Nanobody mutants against a Duganella DUF6630 protein

The target is a DUF6630 domain-containing protein from Duganella. The site is largely helical, with a short strand and neighboring loops.

Target sequence: MFKRLFGLISPPPAAPLPPPSDLLSDEGYARYKAGASGLTRLITRHLGEQESERLVRHVEAKYDSSGPTNIDEICWLFYDAMLDDEGQRRGQWFMLQVDWKASEEVAWQVQEMLAARGIEPVWQWDHEGKTVMQGLRDLSHWLASRPLSLLMVDYDTDSYYALIMETASVGQTITLGWEAGVKILGFEDFAATQGEE

Starting nanobody: QVQLQESGGGLVQAGGSLRLSCTTSGRTDSIYFISWFRQAPGEEREFVGAILVSNGNTYYADSVKGRFTISRDNAKNTFYLQMNSLKTEDTAVYYCAALADSKKNKALFDAYWGQGTQVTVSS

On the target, Ile174, Trp178 and Leu185 offer nonpolar surface, while Asp72, Lys183 and Asp189 supply charge. Numbering is sequential along each chain and follows no antibody scheme. All structures and outcomes here are computed, and none has been confirmed by experiment. Each mutant is made from, and compared with, the template, meaning the best design so far.

1. In the starting nanobody, CDR3 residue Phe109 rests against target Lys183 and Leu185. Does F109L raise, lower or preserve binding? Prediction: It lowers it sharply. The mutant cannot be placed reliably on the target. Leucine is still hydrophobic, so the ring's size or flat shape probably matters.

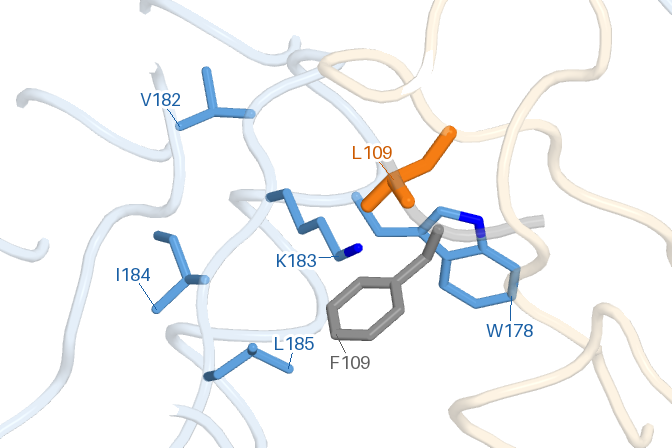
F109L, with the old side chain gray, the new one orange, and target Trp178, Val182, Lys183, Ile184 and Leu185 blue. These views use one predicted model apiece and draw its polar contacts as dashes; some don't hold up in repeat predictions, and the text doesn't count them.

2. F109V puts valine in place of the same ring beside target Lys183 and Leu185. Does it help, hurt or make no difference? Prediction: It hurts badly. Again no dependable pose emerges, suggesting that a smaller aliphatic side chain cannot cover the surface phenylalanine does.

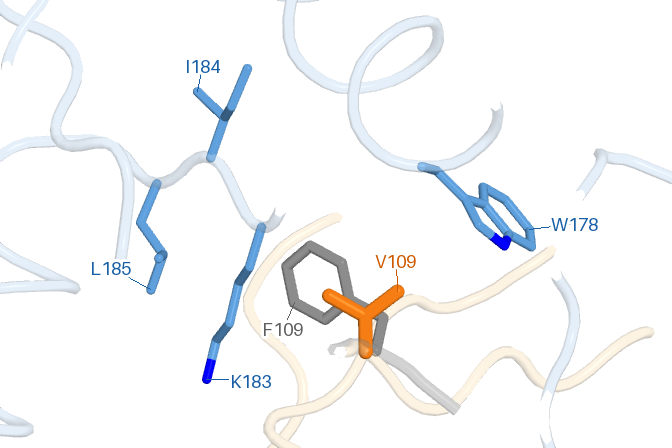
F109V beside target Trp178, Lys183, Ile184 and Leu185.

3. Binder Leu52, in CDR2, only grazes target Ile174 and Asp189. What happens to binding if L52F is introduced? Prediction: Binding decreases greatly. The nanobody's placement becomes uncertain. Light contact need not mean spare room, and the ring may be too bulky here.

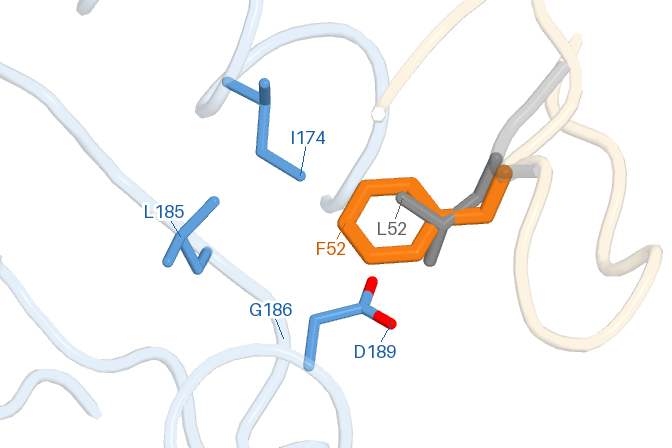
L52F with target Ile174, Leu185, Gly186 and Asp189.

4. L108G removes a CDR3 side chain that lies against target Ile71 and Gly181. Is this mutant worse at binding than the template? Prediction: Yes, worse. It has no well-defined pose, plausibly because glycine both gives up nonpolar packing and loosens the loop.

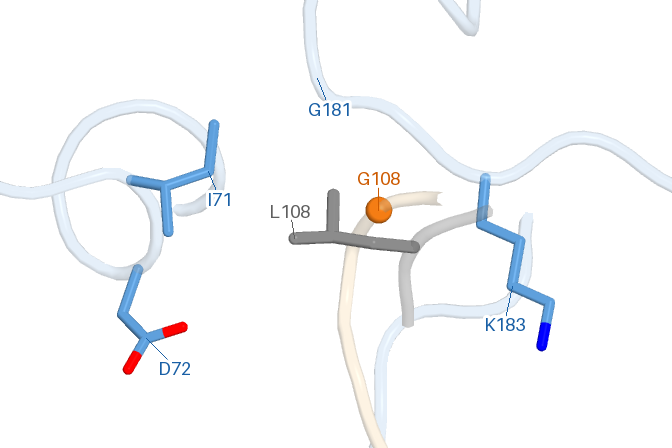
L108G near target Ile71, Asp72, Gly181 and Lys183.

5. Binder Lys106, in CDR3, hydrogen-bonds through its backbone to target Lys183. Does K106N raise, lower or preserve binding? Prediction: It roughly preserves it, and the template stays. The backbone bond survives, which probably explains the tolerance. As the pose shifts, binder Trp113 meets target Ala14, and binder Asn105 loses its hydrogen bond to target Asp72.

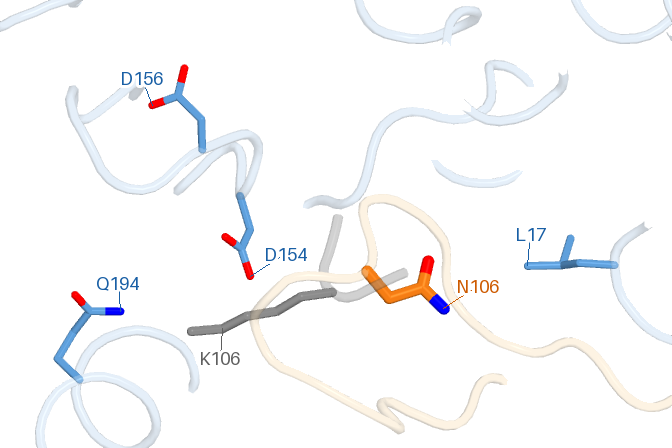
K106N with target Leu17, Asp154, Asp156 and Gln194.

6. In the template's CDR3, Asn105 hydrogen-bonds to target Asp72. Is N105R helpful, harmful or neutral? Prediction: Helpful, and this mutant becomes the template. Arginine forms a salt bridge with target Asp72 and lies against Pro20 and Ile71. The pose moves, and binder Asp101 loses its salt bridge to target Lys183. A long, positive side chain seems to suit this acidic spot well enough to outweigh that loss.

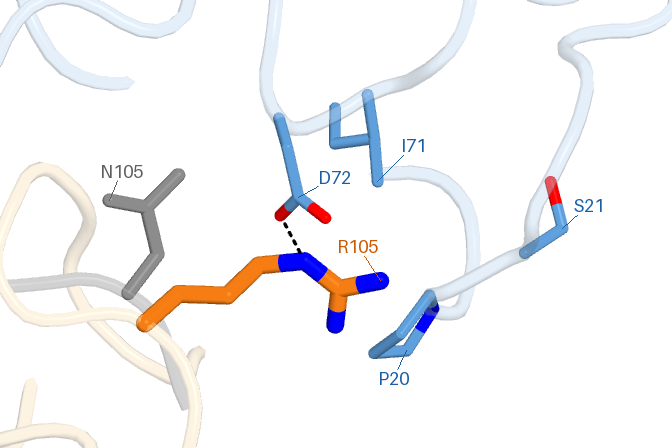
N105R beside target Pro20, Ser21, Ile71 and Asp72.

7. Binder Phe33, in CDR1, covers Gly171 and Ile174 on a target helix. How does binding respond to F33S? Prediction: Binding decreases. Serine makes no lasting contact, probably because it is too short to reach the helix. In the altered pose, binder Tyr32 hydrogen-bonds to target Asp189 and binder Leu52 meets target Ile174, apparently without making up the loss.

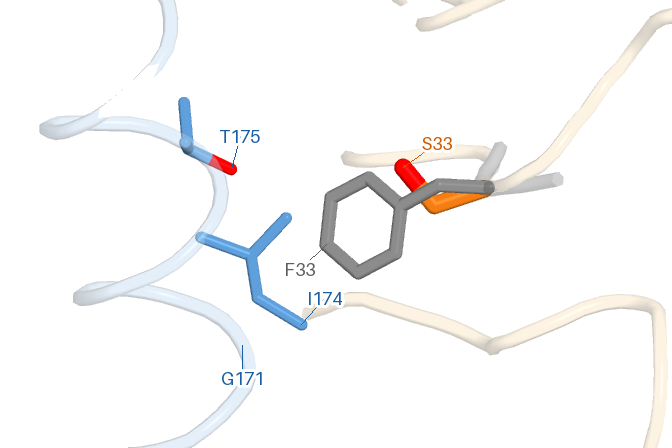
F33S with target Gly171, Ile174 and Thr175.

8. Binder Leu99, in CDR3, sits against target Trp178. Does the L99R mutant bind less well than the template? Prediction: Yes, far less well. No trustworthy arrangement of the complex is found. A long, charged side chain probably fits poorly where compact leucine meets the indole ring.

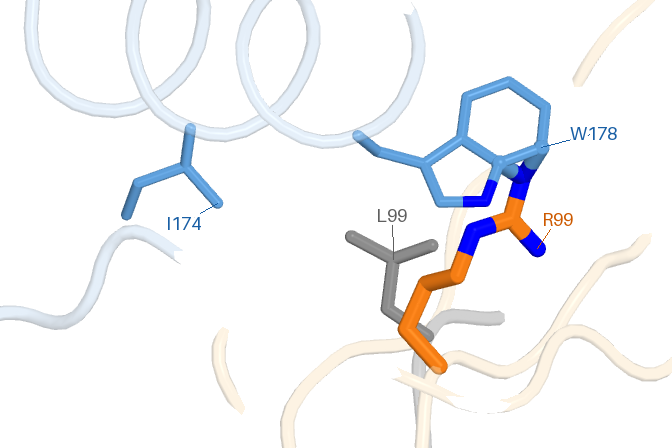
L99R near target Ile174 and Trp178.

9. L99F exchanges that leucine on target Trp178 for an aromatic residue. Is binding raised, lowered or preserved? Prediction: It is greatly lowered. Binder Phe99 still touches Trp178, but the pose shifts. Binder Phe109 also reaches that tryptophan and binder Asp101 regains its salt bridge to target Lys183, while binder Phe33 leaves target Gly171. The larger ring may force a poorer overall fit despite the added contacts.

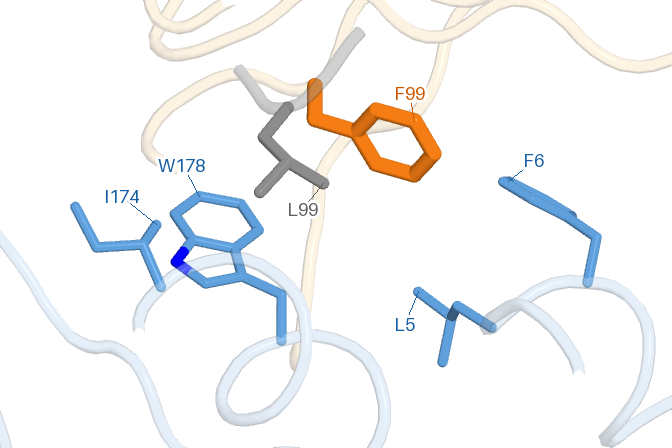
L99F with target Leu5, Phe6, Ile174 and Trp178.

10. F33Q replaces the CDR1 ring on target Gly171 and Ile174 with glutamine. Does it help, hurt or leave things level? Prediction: It is about neutral, so the template keeps Phe33. Glutamine lies against target Ile174 and hydrogen-bonds to Thr175, suggesting that a polar residue serves if it is long enough. Binder Tyr32, Leu52 and Asp101 also gain contacts with target Asp189, Ile174 and Lys183, respectively.

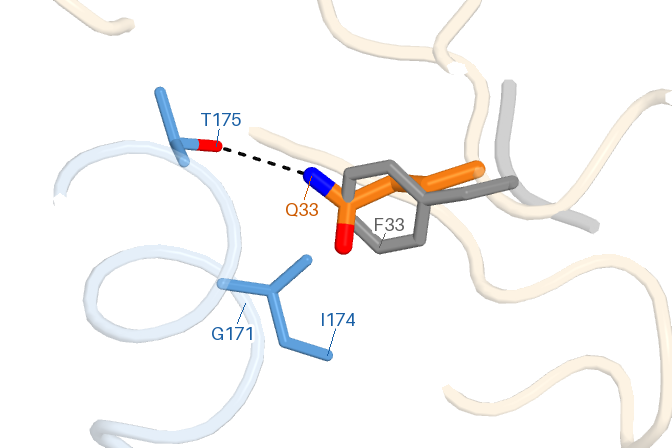
F33Q beside target Gly171, Ile174 and Thr175.

11. Binder Ser54, in CDR2, hydrogen-bonds to target Asp189. What happens to binding with S54K? Prediction: Binding decreases steeply. Despite its opposite charge, lysine hardly contacts Asp189 and is probably too long to replace serine's close hydrogen bond. New links from binder Tyr32 to target Asp189 and from binder Asp101 to target Lys183 do not rescue the mutant.

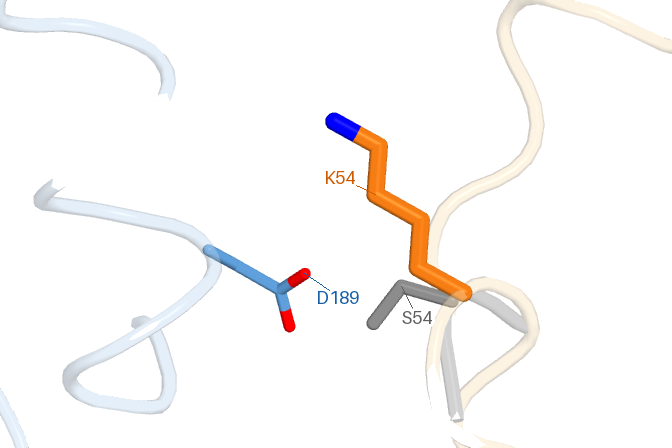
S54K with target Asp189.

12. L52I alters the CDR2 leucine that brushes target Ile174 and Asp189. Is this mutant worse at binding than the template? Prediction: No, it is better, and it becomes the template. Binder Ile52 settles against target Ile174, and binder Tyr59 gains contact with target Thr167. Branching nearer the backbone probably improves the fit without adding bulk.

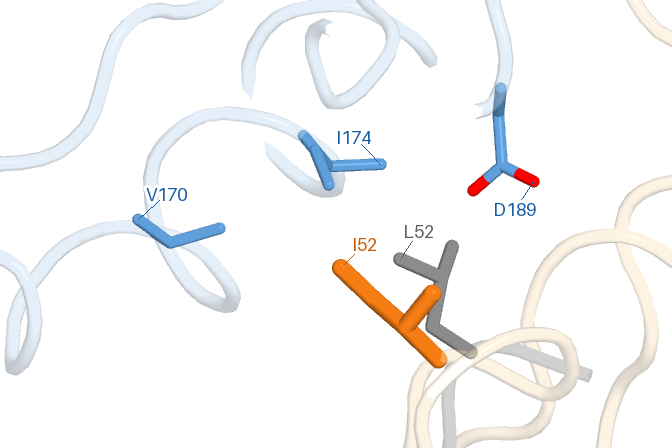
L52I near target Val170, Ile174 and Asp189.

13. In this template, binder Arg105 forms salt bridges with target Asp22 and Asp72 and lies along Ile71 and Asp72. Does the reversal R105N raise, lower or preserve binding? Prediction: It lowers it. Asparagine only skims target Asp72, and the missing salt bridges are the likely cause.

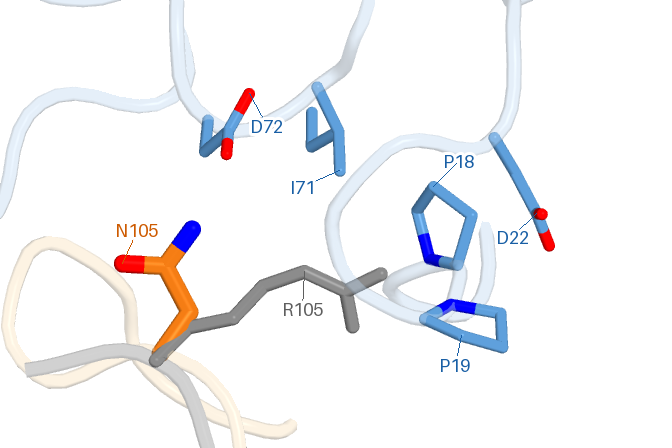
R105N with target Pro18, Pro19, Asp22, Ile71 and Asp72.

14. R105K keeps a positive charge where arginine engages target Asp22, Ile71 and Asp72. Is it helpful, harmful or neutral? Prediction: Harmful. Lysine holds no persistent contact with the target. Charge alone seems insufficient, and arginine's broad guanidinium group may be what spans the aspartates.

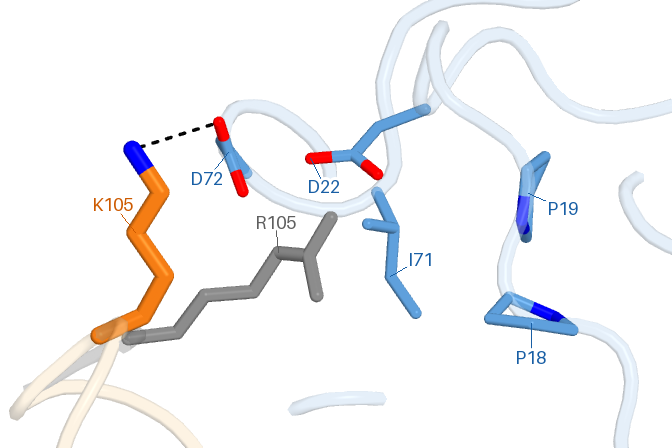
R105K with target Pro18, Pro19, Asp22, Ile71 and Asp72.

15. Binder Lys103, in CDR3, has no stable contact with the target. What does introducing K103P do to binding? Prediction: Binding increases, and the mutation joins the template. Proline makes no lasting contact either. The pose shifts, and binder framework residue Phe37 loses a contact with target Phe6. The contacts do not explain the gain, though proline may stiffen the loop in a useful shape.

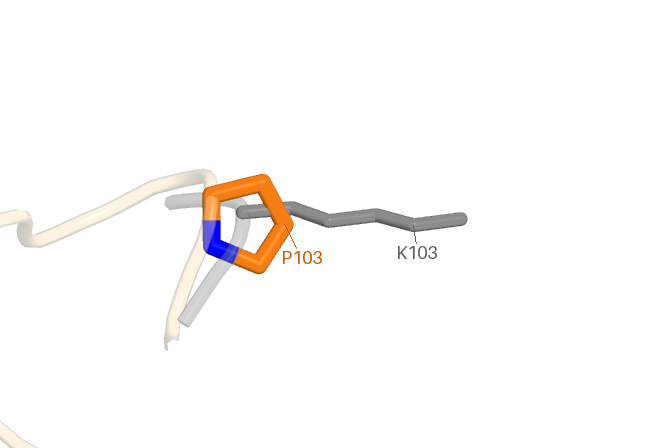
K103P, with no target residue close enough to be drawn.

16. With Pro103 in the binder, Arg105 still pairs with target Asp22 and Asp72 and rests against Ile71. Is the R105N mutant worse at binding than this template? Prediction: Yes, worse. In a shifted pose, asparagine hydrogen-bonds to target Asp72, which appears a poor substitute for arginine's salt bridges and packing.

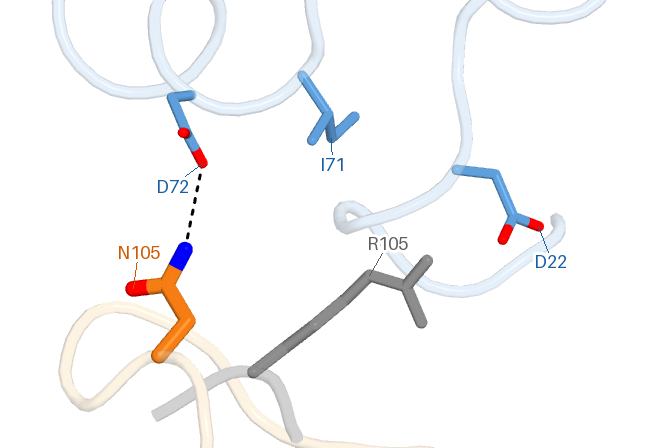
R105N beside target Asp22, Ile71 and Asp72.

17. L99N places an amide where binder Leu99 meets target Trp178. Is binding raised, lowered or preserved? Prediction: It is lowered severely. The mutant finds no reliable pose. Asparagine resembles leucine in outline, so its polarity is the likely problem against the tryptophan ring.

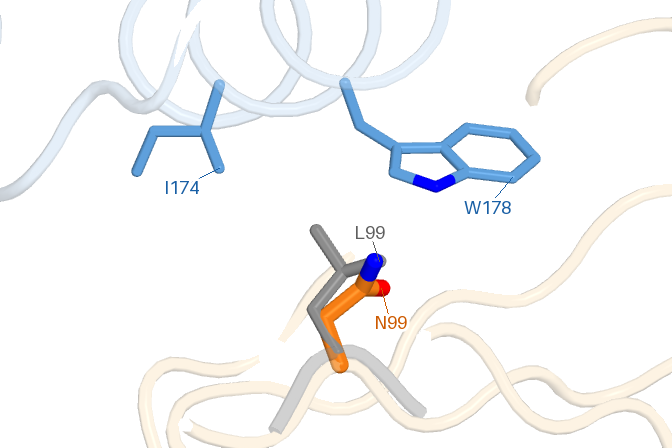
L99N laid onto the template's pose, with target Ile174 and Trp178.

The best design overall carries L52I, K103P and N105R. It is predicted to bind far better than the starting nanobody, and its interface is modelled with confidence.

Final sequence: QVQLQESGGGLVQAGGSLRLSCTTSGRTDSIYFISWFRQAPGEEREFVGAIIVSNGNTYYADSVKGRFTISRDNAKNTFYLQMNSLKTEDTAVYYCAALADSPKRKALFDAYWGQGTQVTVSS

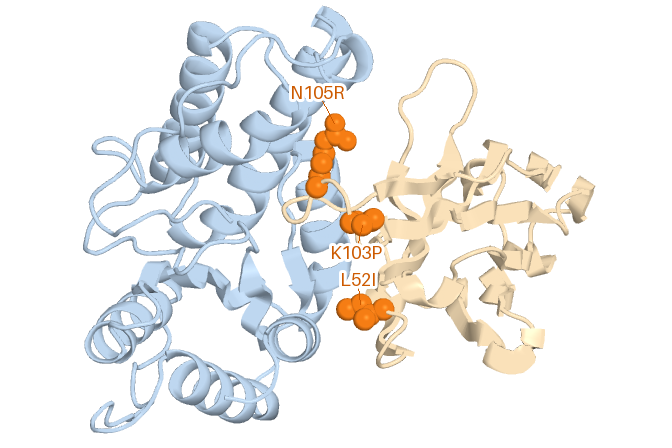
The whole final complex, with the target pale blue, the binder pale orange and the side chains that differ from the start as orange spheres.

Against this target, the predictions favor closely fitted nonpolar side chains in the binder's CDR3: Leu99 on target Trp178, Phe109 on target Lys183 and Leu185, and Leu108 on target Ile71 and Gly181. Target Ile174 is best served by isoleucine at binder position 52 and a side chain with enough reach at 33, either phenylalanine or glutamine. Binder Tyr32, Phe37, Phe47, Tyr59, Ala111 and Trp113 add further modelled packing, though no mutant tests them.

Among polar contacts, the predictions favor binder Arg105 for target Asp22 and Asp72, and the small hydroxyl side chain of binder Ser54 for target Asp189. Proline is preferred to lysine at binder position 103, while 106, which bonds through its backbone, accepts lysine or asparagine. The binder changes they disfavor are smaller residues at 108 or 109, serine at 33, phenylalanine at 52 or 99, polar or charged residues at 99, asparagine at 105, and lysine at 54 or 105, even with an aspartate nearby.